User: This site is largely nonpolar, with small alanines between bulkier hydrophobic side chains, yet it also holds a glutamine, a threonine and an aspartate. How can a binder cover the greasy surface while satisfying those polar groups? The target is a DUF4376 domain-containing protein from Paracoccaceae, possibly just one domain of it, and the binder is a nanobody.

Target sequence: MSKTGRPGRRDEVDEERDRRITAGFTFQGHVFDCDAASRQNISGAATLAIGAMASGALAGDLRWHGAADDFAWLSQNNAAVPMDSQTVFAFGAAAAEHVRLHVFAARVVKDMALIPNDYQDDSYWPS

Starting nanobody: EVQLVESGGGLVQAGGSLRLSCVASGIQAHTVTQAWYRQPPGNERDWVATIFQMTLANADSVKGRFTVSRDNAKNTLYLQMNSLEPEDTATYYCWDDFEQIWGQGTLVTVSS

Predicted structure:
């Protein structure tokens, strides 16, 4: 049985996946960065938010992180988006889901009998 | 205007089970963060569980015993409570993080 995909094309699909992941994701009407550093920072914040909830932080509290200022995250357009601990939990889940959906979309394309020349078309990818 | 109404509370013997419901009026069923909190008599309101899409988190004290879930078609948040202990006695509140509102609460009493 001959292989119908080509090694260079599978790498190109992975590159398209990564380009789309790092372009950012939408959460609550804002677009946020999703490069590797951003994902590490978001994961850390989500971990701290869960810890804060477990330690008595109430939903709606914007100072769950223990500082004098309201907790906020900067969108790609530099809007400061306030986030309580429940929102930060959801934000971390949304970032992870953005990555997950792109990883599986790339897998579907790479498993086709012939990887289509138009693999970059939006129809293959999560919005 | 959105309102949250909890139901399903009551008196139950230790080891028993209850399922709490939280029905939201006027909320669109999609990517909404919702949570359960509980307030034991004379104590602070404590976090129990949170759900956003398919992602869940639970307080250590309820892990393995309580399960949060959501039926988007019914716009309803659930808390399935199993292996109930007297320490689970509390008023249980639901929270909608998008609307930033609490429900009125439903009382759960676990007798020994």
């Amino acid at each position: 049985m001959s292989k119908t995909g080509r090694p260079g094309r599978r790498d190109e699909v992975d590159e398209e996946r990564d380009r789309r992941i790092t372009a950012g994701f939408t959460f609550q009407g804002h677009v946020f960065d999703c490069d590797a550093a951003s994902r590490q920072n978001i994961s850390g914040a989500a971990t701290l938010a869960i810890g804060a909830m477990a330690s008595g932080a109430l939903a709606g509290d914007l100072r769950w992180h223990g500082a004098a200022d309201d907790f906020a995250w900067l969108s790609q357009n530099n809007a400061a988006v306030p986030m309580d601990s429940q929102t930060v939990f959801a934000f971390g889940a949304a970032a992870a889901e953005h990555v997950r959906l792109h990883v599986f979309a790339a897998r579907v394309v790479k498993d086709m009998a012939l990887i289509p020349n138009d693999y970059q078309d939006d129809s293959y990818w999560p919005s | 205007e959105v309102q949250l109404v909890e139901s399903g509370g009551g008196l139950v013997q230790a080891g028993g089970s209850l399922r709490l419901s939280c029905v939201a009026s006027g909320i669109q069923a999609h990517t909404v963060t919702q949570a359960w909190y509980r307030q034991p008599p004379g104590n602070e309101r404590d976090w129990v569980a949170t759900i956003f899409q398919m992602t869940l988190a639970n307080a250590d004290s309820v892990k393995g015993r309580f399960t949060v879930s959501r039926d988007n078609a019914k716009n309803t948040l659930y808390l399935q409570m199993n292996s109930l202990e007297p320490e689970d006695t509390a008023t249980y509140y639901c929270w909608d993080d998008f609307e930033q509102i609490w429900g009125q609460g439903t009382l759960v009493t676990v007798s020994s």

Advisor: All the structures and binding outcomes here are computed, and none is measured. Numbering runs sequentially along each chain, without an antibody scheme.

At the start, the binder's CDR loops meet a target helix bearing Gln86, Thr87, Phe89, Ala90, Ala93 and Ala94, with the target's Asp84 and Phe27 nearby. The binder's framework residues Tyr37, Arg45, Trp47 and Trp102 cover the target's Met53, Ala54, Leu58 and Ala59. Each trial makes substitutions in the template, meaning the best nanobody so far.

User: What does F52Y do in CDR2?

Advisor: It is predicted to bind more tightly, and it becomes the template. Like the phenylalanine, the binder's Tyr52 lies against the target's Phe27, Ala90, Ala93 and Ala94, a surface well suited to a flat ring. The added hydroxyl shows no hydrogen bond to the target, so the contacts leave the gain unexplained.

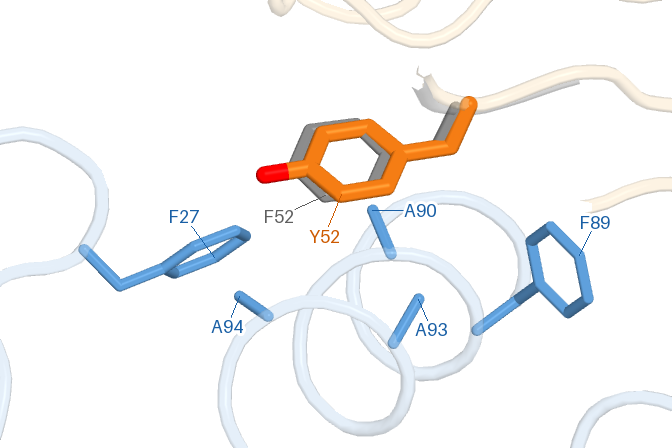
F52Y beside the target's Phe27, Ala90, Ala93 and Ala94, with the old side chain gray, the new one orange and target residues blue. In every panel, a dashed line is a polar contact in that particular model; the text follows the consensus of the predictions, so the two can differ.

User: How about Q100N in CDR3?

Advisor: It is far less likely to bind, by the model. The binder's Gln100 hydrogen-bonds to the target's Asp84, whereas the variant has no reliable placement on the target. Asparagine keeps the amide but is one carbon shorter, so it may not reach, though that alone hardly explains so large a drop.

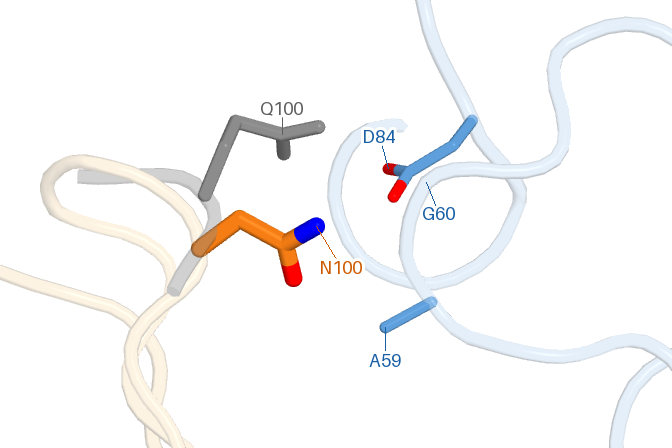
Q100N with the target's Ala59, Gly60 and Asp84.

User: What happens with T33V+A35Y+Y52F+A57G?

Advisor: The set comes out far behind in the prediction, with no settled binding position. In CDR1, the binder's Thr33 rests against the target's Gln86 and Ala90, while its Ala35 only grazes that glutamine. A tyrosine at 35 might crowd the interface, and glycine at 57 removes the methyl that meets the target's Phe89. The set also undoes F52Y, and the effects cannot be separated.

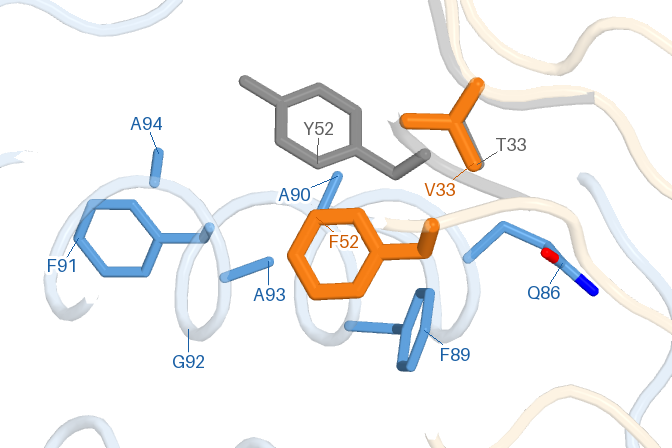
Y52F and T33V laid onto the template's pose, near the target's Gln86, Phe89, Ala90 and Ala93.

User: And Y52F+T55R+A57S, all in CDR2?

Advisor: These are expected to hurt badly, and the model cannot place the variant with any certainty. The binder's Thr55 touches the target's Phe89 and Ala93, and its Ala57 also meets Phe89. A long, charged arginine and a polar serine may both be poor partners for that nonpolar patch.

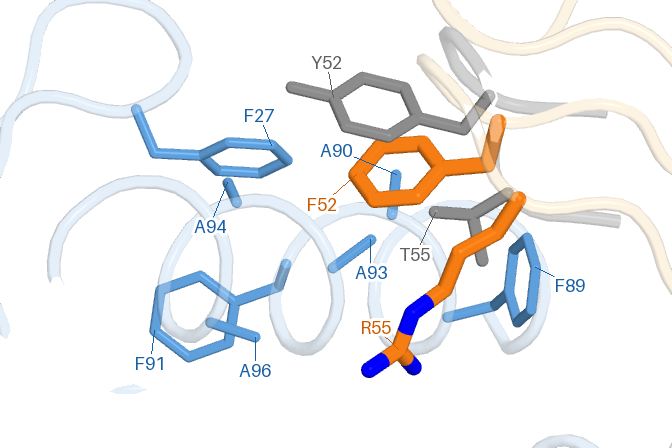
Y52F and T55R laid onto the template's pose, near the target's Phe27, Phe89 and Ala93.

User: What about H30E in CDR1?

Advisor: Predicted binding is about the same, and the template stays. Neither histidine nor glutamate at binder position 30 makes lasting contact with the target, which probably explains why the new charge matters so little.

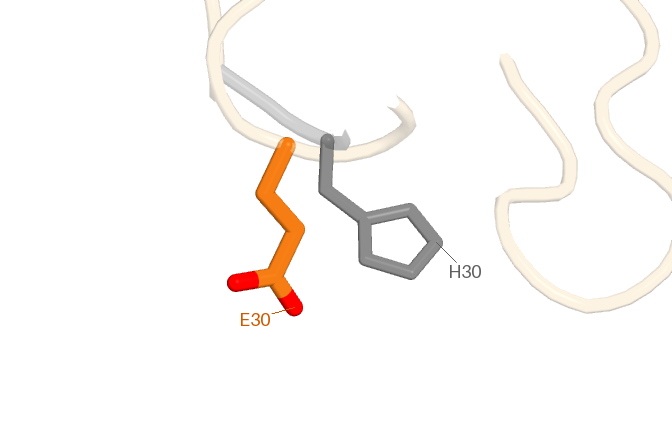
H30E, with no target residue close enough to be drawn.

User: How does Q34L+T55S+D97N fare?

Advisor: It is computed to be strongly unfavorable, and no dependable complex emerges. The binder's Gln34 has no persistent target contact, but Thr55 loses a methyl beside the target's Phe89. In CDR3, the binder's Asp97 lies against the target's Gln86 and hydrogen-bonds to the side chain and backbone of Thr87. Asparagine would ease the like-charge repulsion with the target's Asp84, but it may be a weaker acceptor for those bonds.

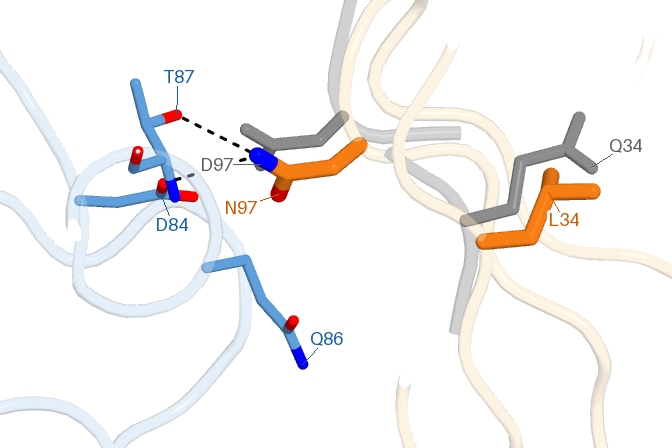
D97N and Q34L with the target's Asp84, Gln86 and Thr87.

User: What does T33Q do alone?

Advisor: It is predicted to bind much more weakly. The binder's compact Thr33 fits against the target's Gln86 and Ala90, while the glutamine variant finds no clear binding position. I infer that a long side chain with a polar tip suits this spot on the helix poorly.

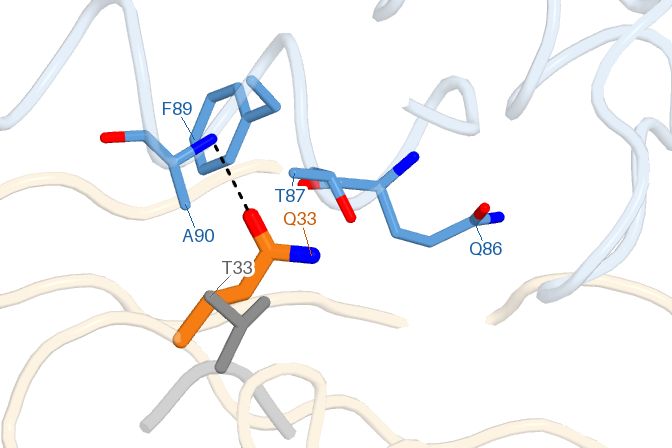
T33Q with the target's Gln86, Thr87, Phe89 and Ala90.

User: Consider A35P+T50I+A57V+W95D.

Advisor: The combination is expected to hurt greatly, leaving the docking uncertain. Isoleucine cannot make the hydrogen bond from the binder's Thr50 to the target's Gln86. Aspartate replaces the broad ring of the binder's Trp95, which covers the target's Ala59 and Gly60, and proline may distort the binder's strand at 35. With those changes present, little can be learned about valine at 57.

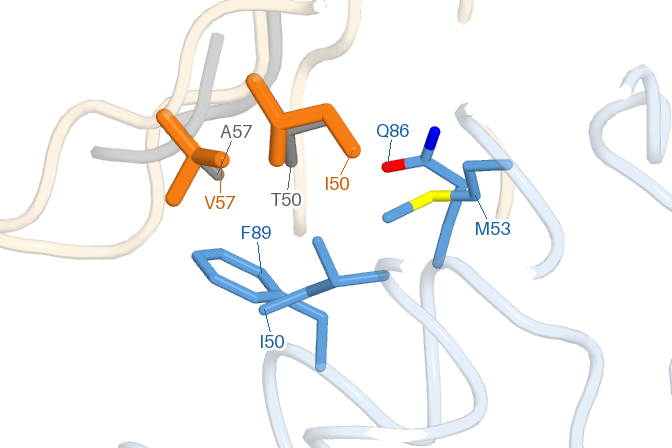
T50I and A57V laid onto the template's pose, near the target's Ile50, Met53, Gln86 and Phe89.

User: What is the prediction for Y52V+Q53R+D97G?

Advisor: The variant is much less likely to bind, by the model, and has no well-defined pose. Valine gives up the ring that meets the target's Phe27 and helix alanines, while glycine removes the carboxylate that bonds to its Thr87. The binder's Gln53 just brushes the target's Glu97, so arginine could in principle pair there, but any such benefit goes unseen.

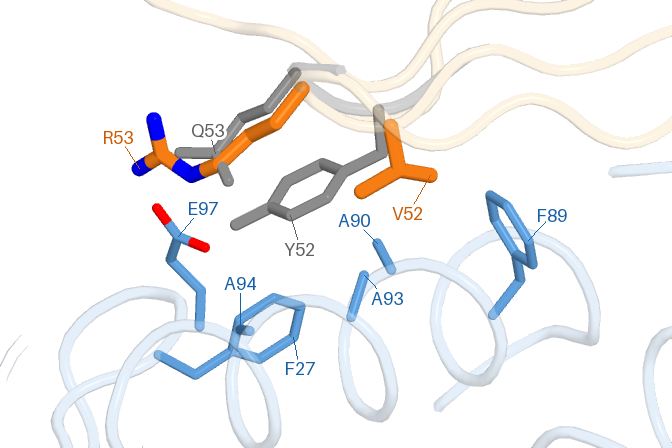
Y52V and Q53R laid onto the template's pose, near the target's Phe27, Ala93, Ala94 and Glu97.

User: And T33I+L56T+D97N?

Advisor: It comes out far behind in the prediction. The binder's Ile33 keeps threonine's contacts with the target's Gln86 and Ala90, and Thr56 grazes the target's Phe89 as leucine does. The binder's Asn97 hydrogen-bonds to the target's Asp84 and Thr87, but loses the bond to the Thr87 backbone and the contact with Gln86. Elsewhere, the binder's Gln100 lets go of Asp84, and its Tyr37 gains a bond to the backbone of the target's Ala57. Removing a repulsion evidently does not guarantee a predicted gain.

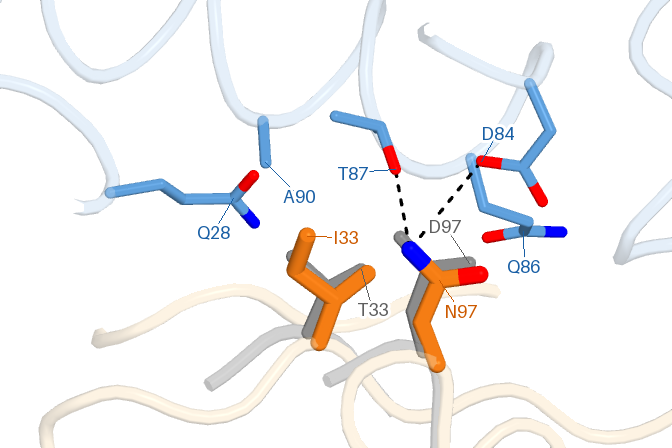
D97N and T33I with the target's Asp84, Gln86, Thr87 and Ala90.

User: How about T33S+T50E+L56W+D97E?

Advisor: This is computed to be highly unfavorable, without a trustworthy pose. Serine trims the binder's contact surface beside the target's Ala90, and tryptophan adds bulk at the edge of its Phe89. The glutamates put a charge near that ring and lengthen the acid that reaches the target's Thr87. Any of these could contribute.

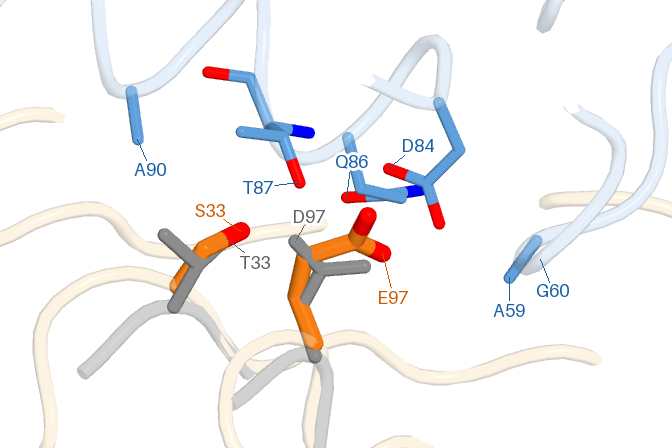
D97E and T33S laid onto the template's pose, near the target's Asp84, Gln86, Thr87 and Ala90.

User: What does T50E do by itself?

Advisor: It is expected to hurt severely, and the model again fails to settle on a complex. The binder's Thr50 in CDR2 does two jobs, hydrogen-bonding to the target's Gln86 and nestling against both it and Phe89. Glutamate probably fits that space badly and would be costly to strip of water beside an aromatic ring.

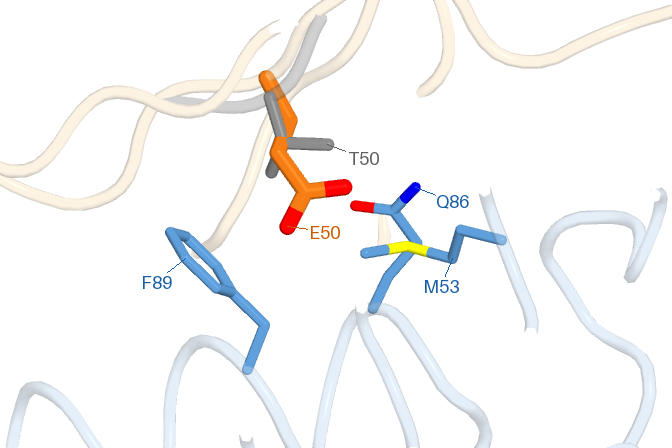
T50E laid onto the template's pose, near the target's Met53, Gln86 and Phe89.

User: What about L56Y+A57W+W95Y+D97Q?

Advisor: Predicted binding is far weaker, and the variant's position is unresolved. Tryptophan at binder position 57 may be too large where a methyl meets the target's Phe89, especially with a tyrosine next door. The set also shrinks the ring over the target's Ala59 and Gly60 and swaps the acid at its Thr87 for a longer amide, so no single cause stands out.

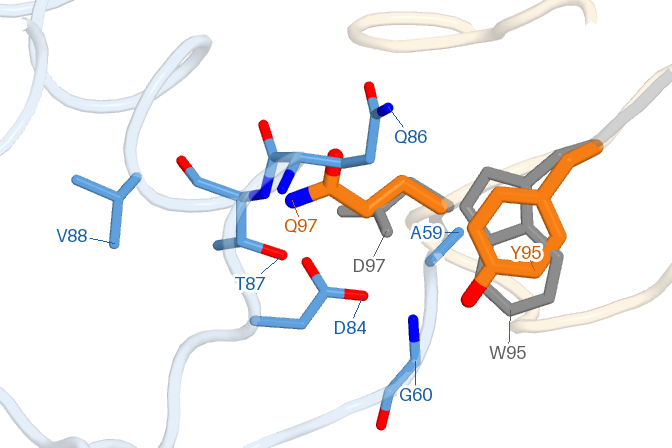
D97Q and W95Y laid onto the template's pose, near the target's Ala59, Gly60, Asp84 and Thr87.

User: How does T55A+L56T+D97S compare?

Advisor: It falls far behind in the prediction. The binder's Ser97 holds no lasting contact, so the bonds to the target's Thr87 disappear. The binder's Ala55 keeps the target's Phe89 but loses Ala93, and Thr56 remains peripheral. The binder's Thr33, Trp95 and Gln100 lose their links to the target's Ala90, Gly60 and Asp84, respectively. Its Trp95 picks up the target's Gln86 and its Tyr37 bonds to the target's Ala57 backbone, but these apparently do not compensate.

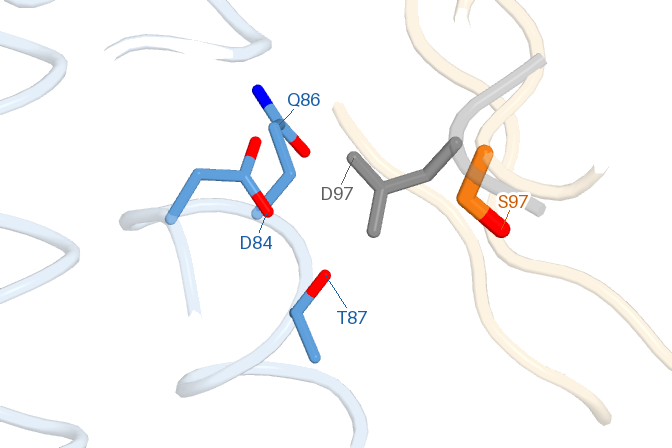
D97S with the target's Asp84, Gln86 and Thr87.

User: What does Y52M+Q53W+L56A+A57S do?

Advisor: It is much less likely to bind, by the model, and no convincing placement appears. A flexible methionine replaces the ring of the binder's Tyr52 over the target's Phe27 and helix alanines, and serine at 57 puts a hydroxyl beside the target's Phe89. Either could spoil the nonpolar fit. The binder's Gln53 and Leu56 make only glancing contacts, but their replacements cannot be ruled out as causes.

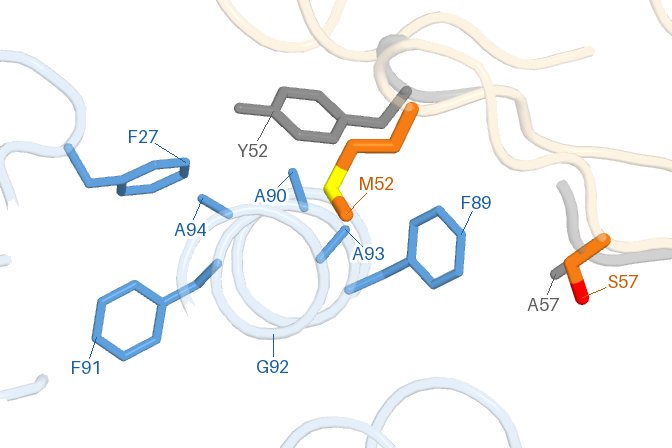
Y52M and A57S laid onto the template's pose, near the target's Phe27, Phe89, Ala90, Ala93 and Ala94.

User: And T33I+T55A+L56T?

Advisor: This variant is predicted to bind more tightly and becomes the template. The binder's Ile33 lies against the target's Gln86 and Ala90, offering more nonpolar surface than threonine. Its Ala55 meets the target's Phe89 but no longer Ala93, and its Thr56 still skims that ring. The binder's Tyr37 gains the bond to the target's Ala57 backbone, while its Gln100 loses the bond to Asp84, which therefore seems dispensable here.

No one substitution can take the credit. However, T33I+L56T+D97N and T55A+L56T+D97S each share two of these substitutions and replace the binder's Asp97, which suggests that keeping the aspartate matters.

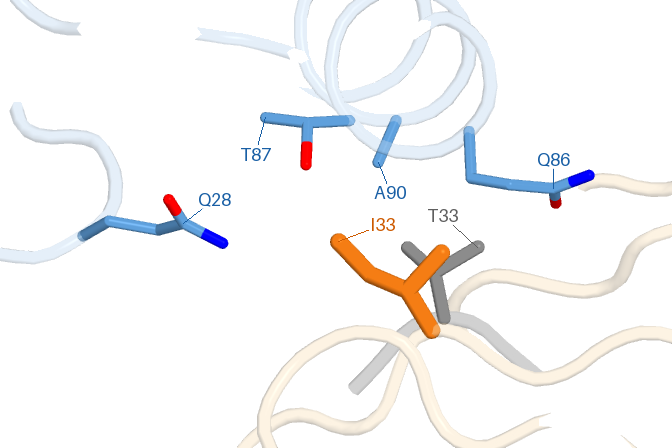
T33I with the target's Gln28, Gln86, Thr87 and Ala90.

User: What happens with Q28N+A57V+D97N+Q100K?

Advisor: It is less likely to bind, by the model. Binder position 28 stays clear of the target, and Val57 meets the target's Ile50 and Phe89, as alanine does in this template. The binder's Asn97 bonds to the target's Asp84 and Thr87 but loses contact with Gln86. Its Lys100 forms no salt bridge with Asp84 and gives up glutamine's light contacts there and at the target's Gly60. The result fits a preference for the binder's Asp97 without isolating it.

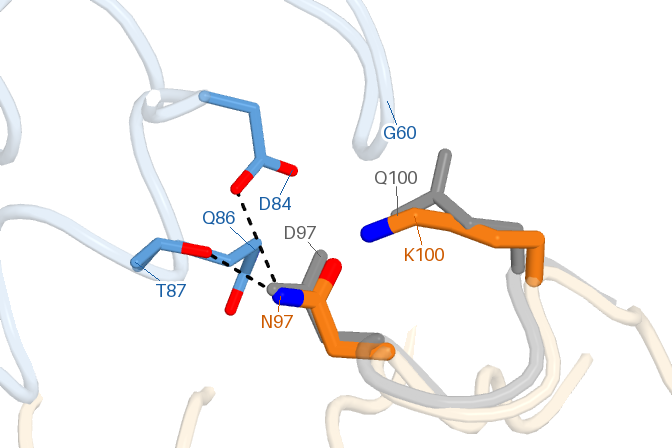
D97N and Q100K with the target's Gly60, Asp84, Gln86 and Thr87.

User: What about T31G+M54S+A57V+F98D?

Advisor: The set is expected to help, and it is carried forward as the template. The binder's Val57 offers the target's Ile50 and Phe89 more hydrocarbon than alanine, although its Trp47 loses contact with Ile50. Binder positions 31 and 54 have no stable target contact before or after, and the new Asp98 only brushes the target's Gln28. A snugger fit at 57 is plausible, but the other substitutions could act through loop shape.

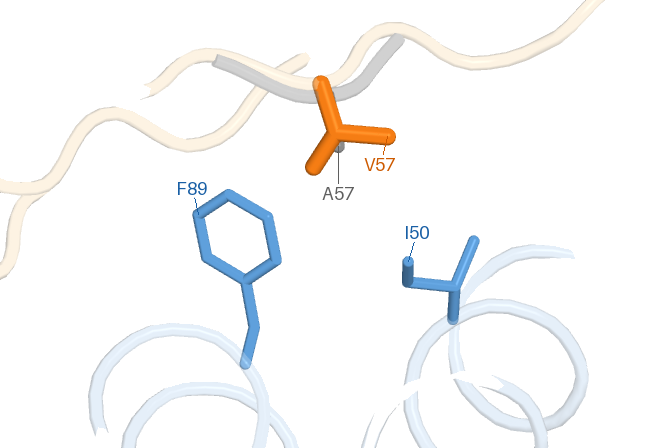
A57V with the target's Ile50 and Phe89.

User: And I33D+Y52W+A55M?

Advisor: It is computed to be strongly unfavorable, and the template stays. The nanobody adopts a different pose, abandoning the contacts these positions make with the target's Phe89, Ala90 and their neighbors. The binder's Asp33 instead forms salt bridges with the target's Arg17, Arg107 and Lys110, close to the like-charged Asp14. Its Trp52 meets the target's Arg17, Ile21, Val99 and Val103, and its Met55 touches Val99. The added charge and bulk may fit the original site poorly.

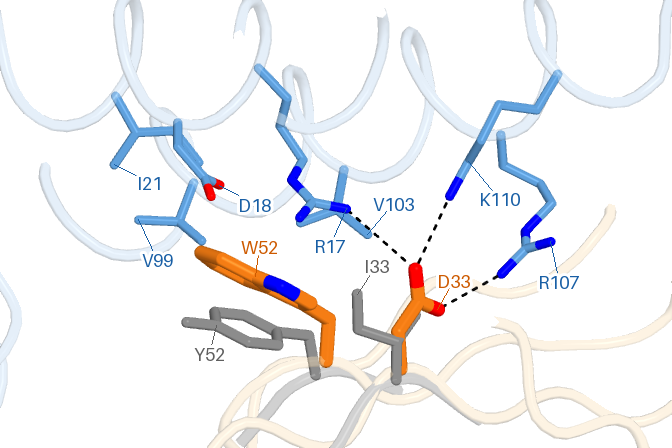
Y52W and I33D with the template laid onto the variant's pose, near the target's Arg17, Ile21, Val103, Arg107 and Lys110.

User: Which design is best overall, and what does this target want?

Advisor: The best carries T31G+T33I+F52Y+M54S+T55A+L56T+A57V+F98D. It comes out far ahead of the start in the prediction, with a well-defined modelled interface.

Final nanobody: EVQLVESGGGLVQAGGSLRLSCVASGIQAHGVIQAWYRQPPGNERDWVATIYQSATVNADSVKGRFTVSRDNAKNTLYLQMNSLEPEDTATYYCWDDDEQIWGQGTLVTVSS

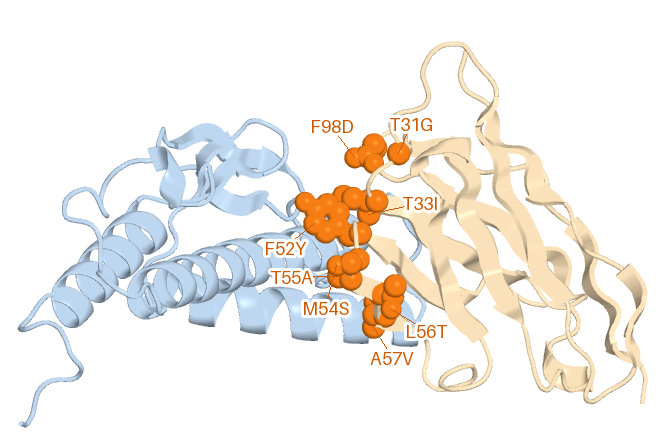
The final complex, with the target pale blue, the binder pale orange and side chains that differ from the start as orange spheres.

The predictions favor compact, mostly nonpolar side chains along the target's helix: the binder's Ile33 at Ala90, and its Ala55 and Val57 around Phe89, though these arrive in groups. The binder's Tyr52 is preferred to phenylalanine over the target's Phe27 and helix alanines. The binder's Tyr37, Arg45, Trp47, Trp95 and Trp102 cover the target's stretch from Met53 to Gly60, but none is tested alone.

For the polar groups, the predictions favor the binder's Thr50 and Tyr37 bonding to the target's Gln86, and its Asp97 bonding to Thr87 despite the nearby Asp84. They argue against glutamine at binder position 33, glutamate at 50 and asparagine at 100. Less directly, they discourage replacing the binder's Asp97 or crowding the target's Phe89 with large or charged side chains.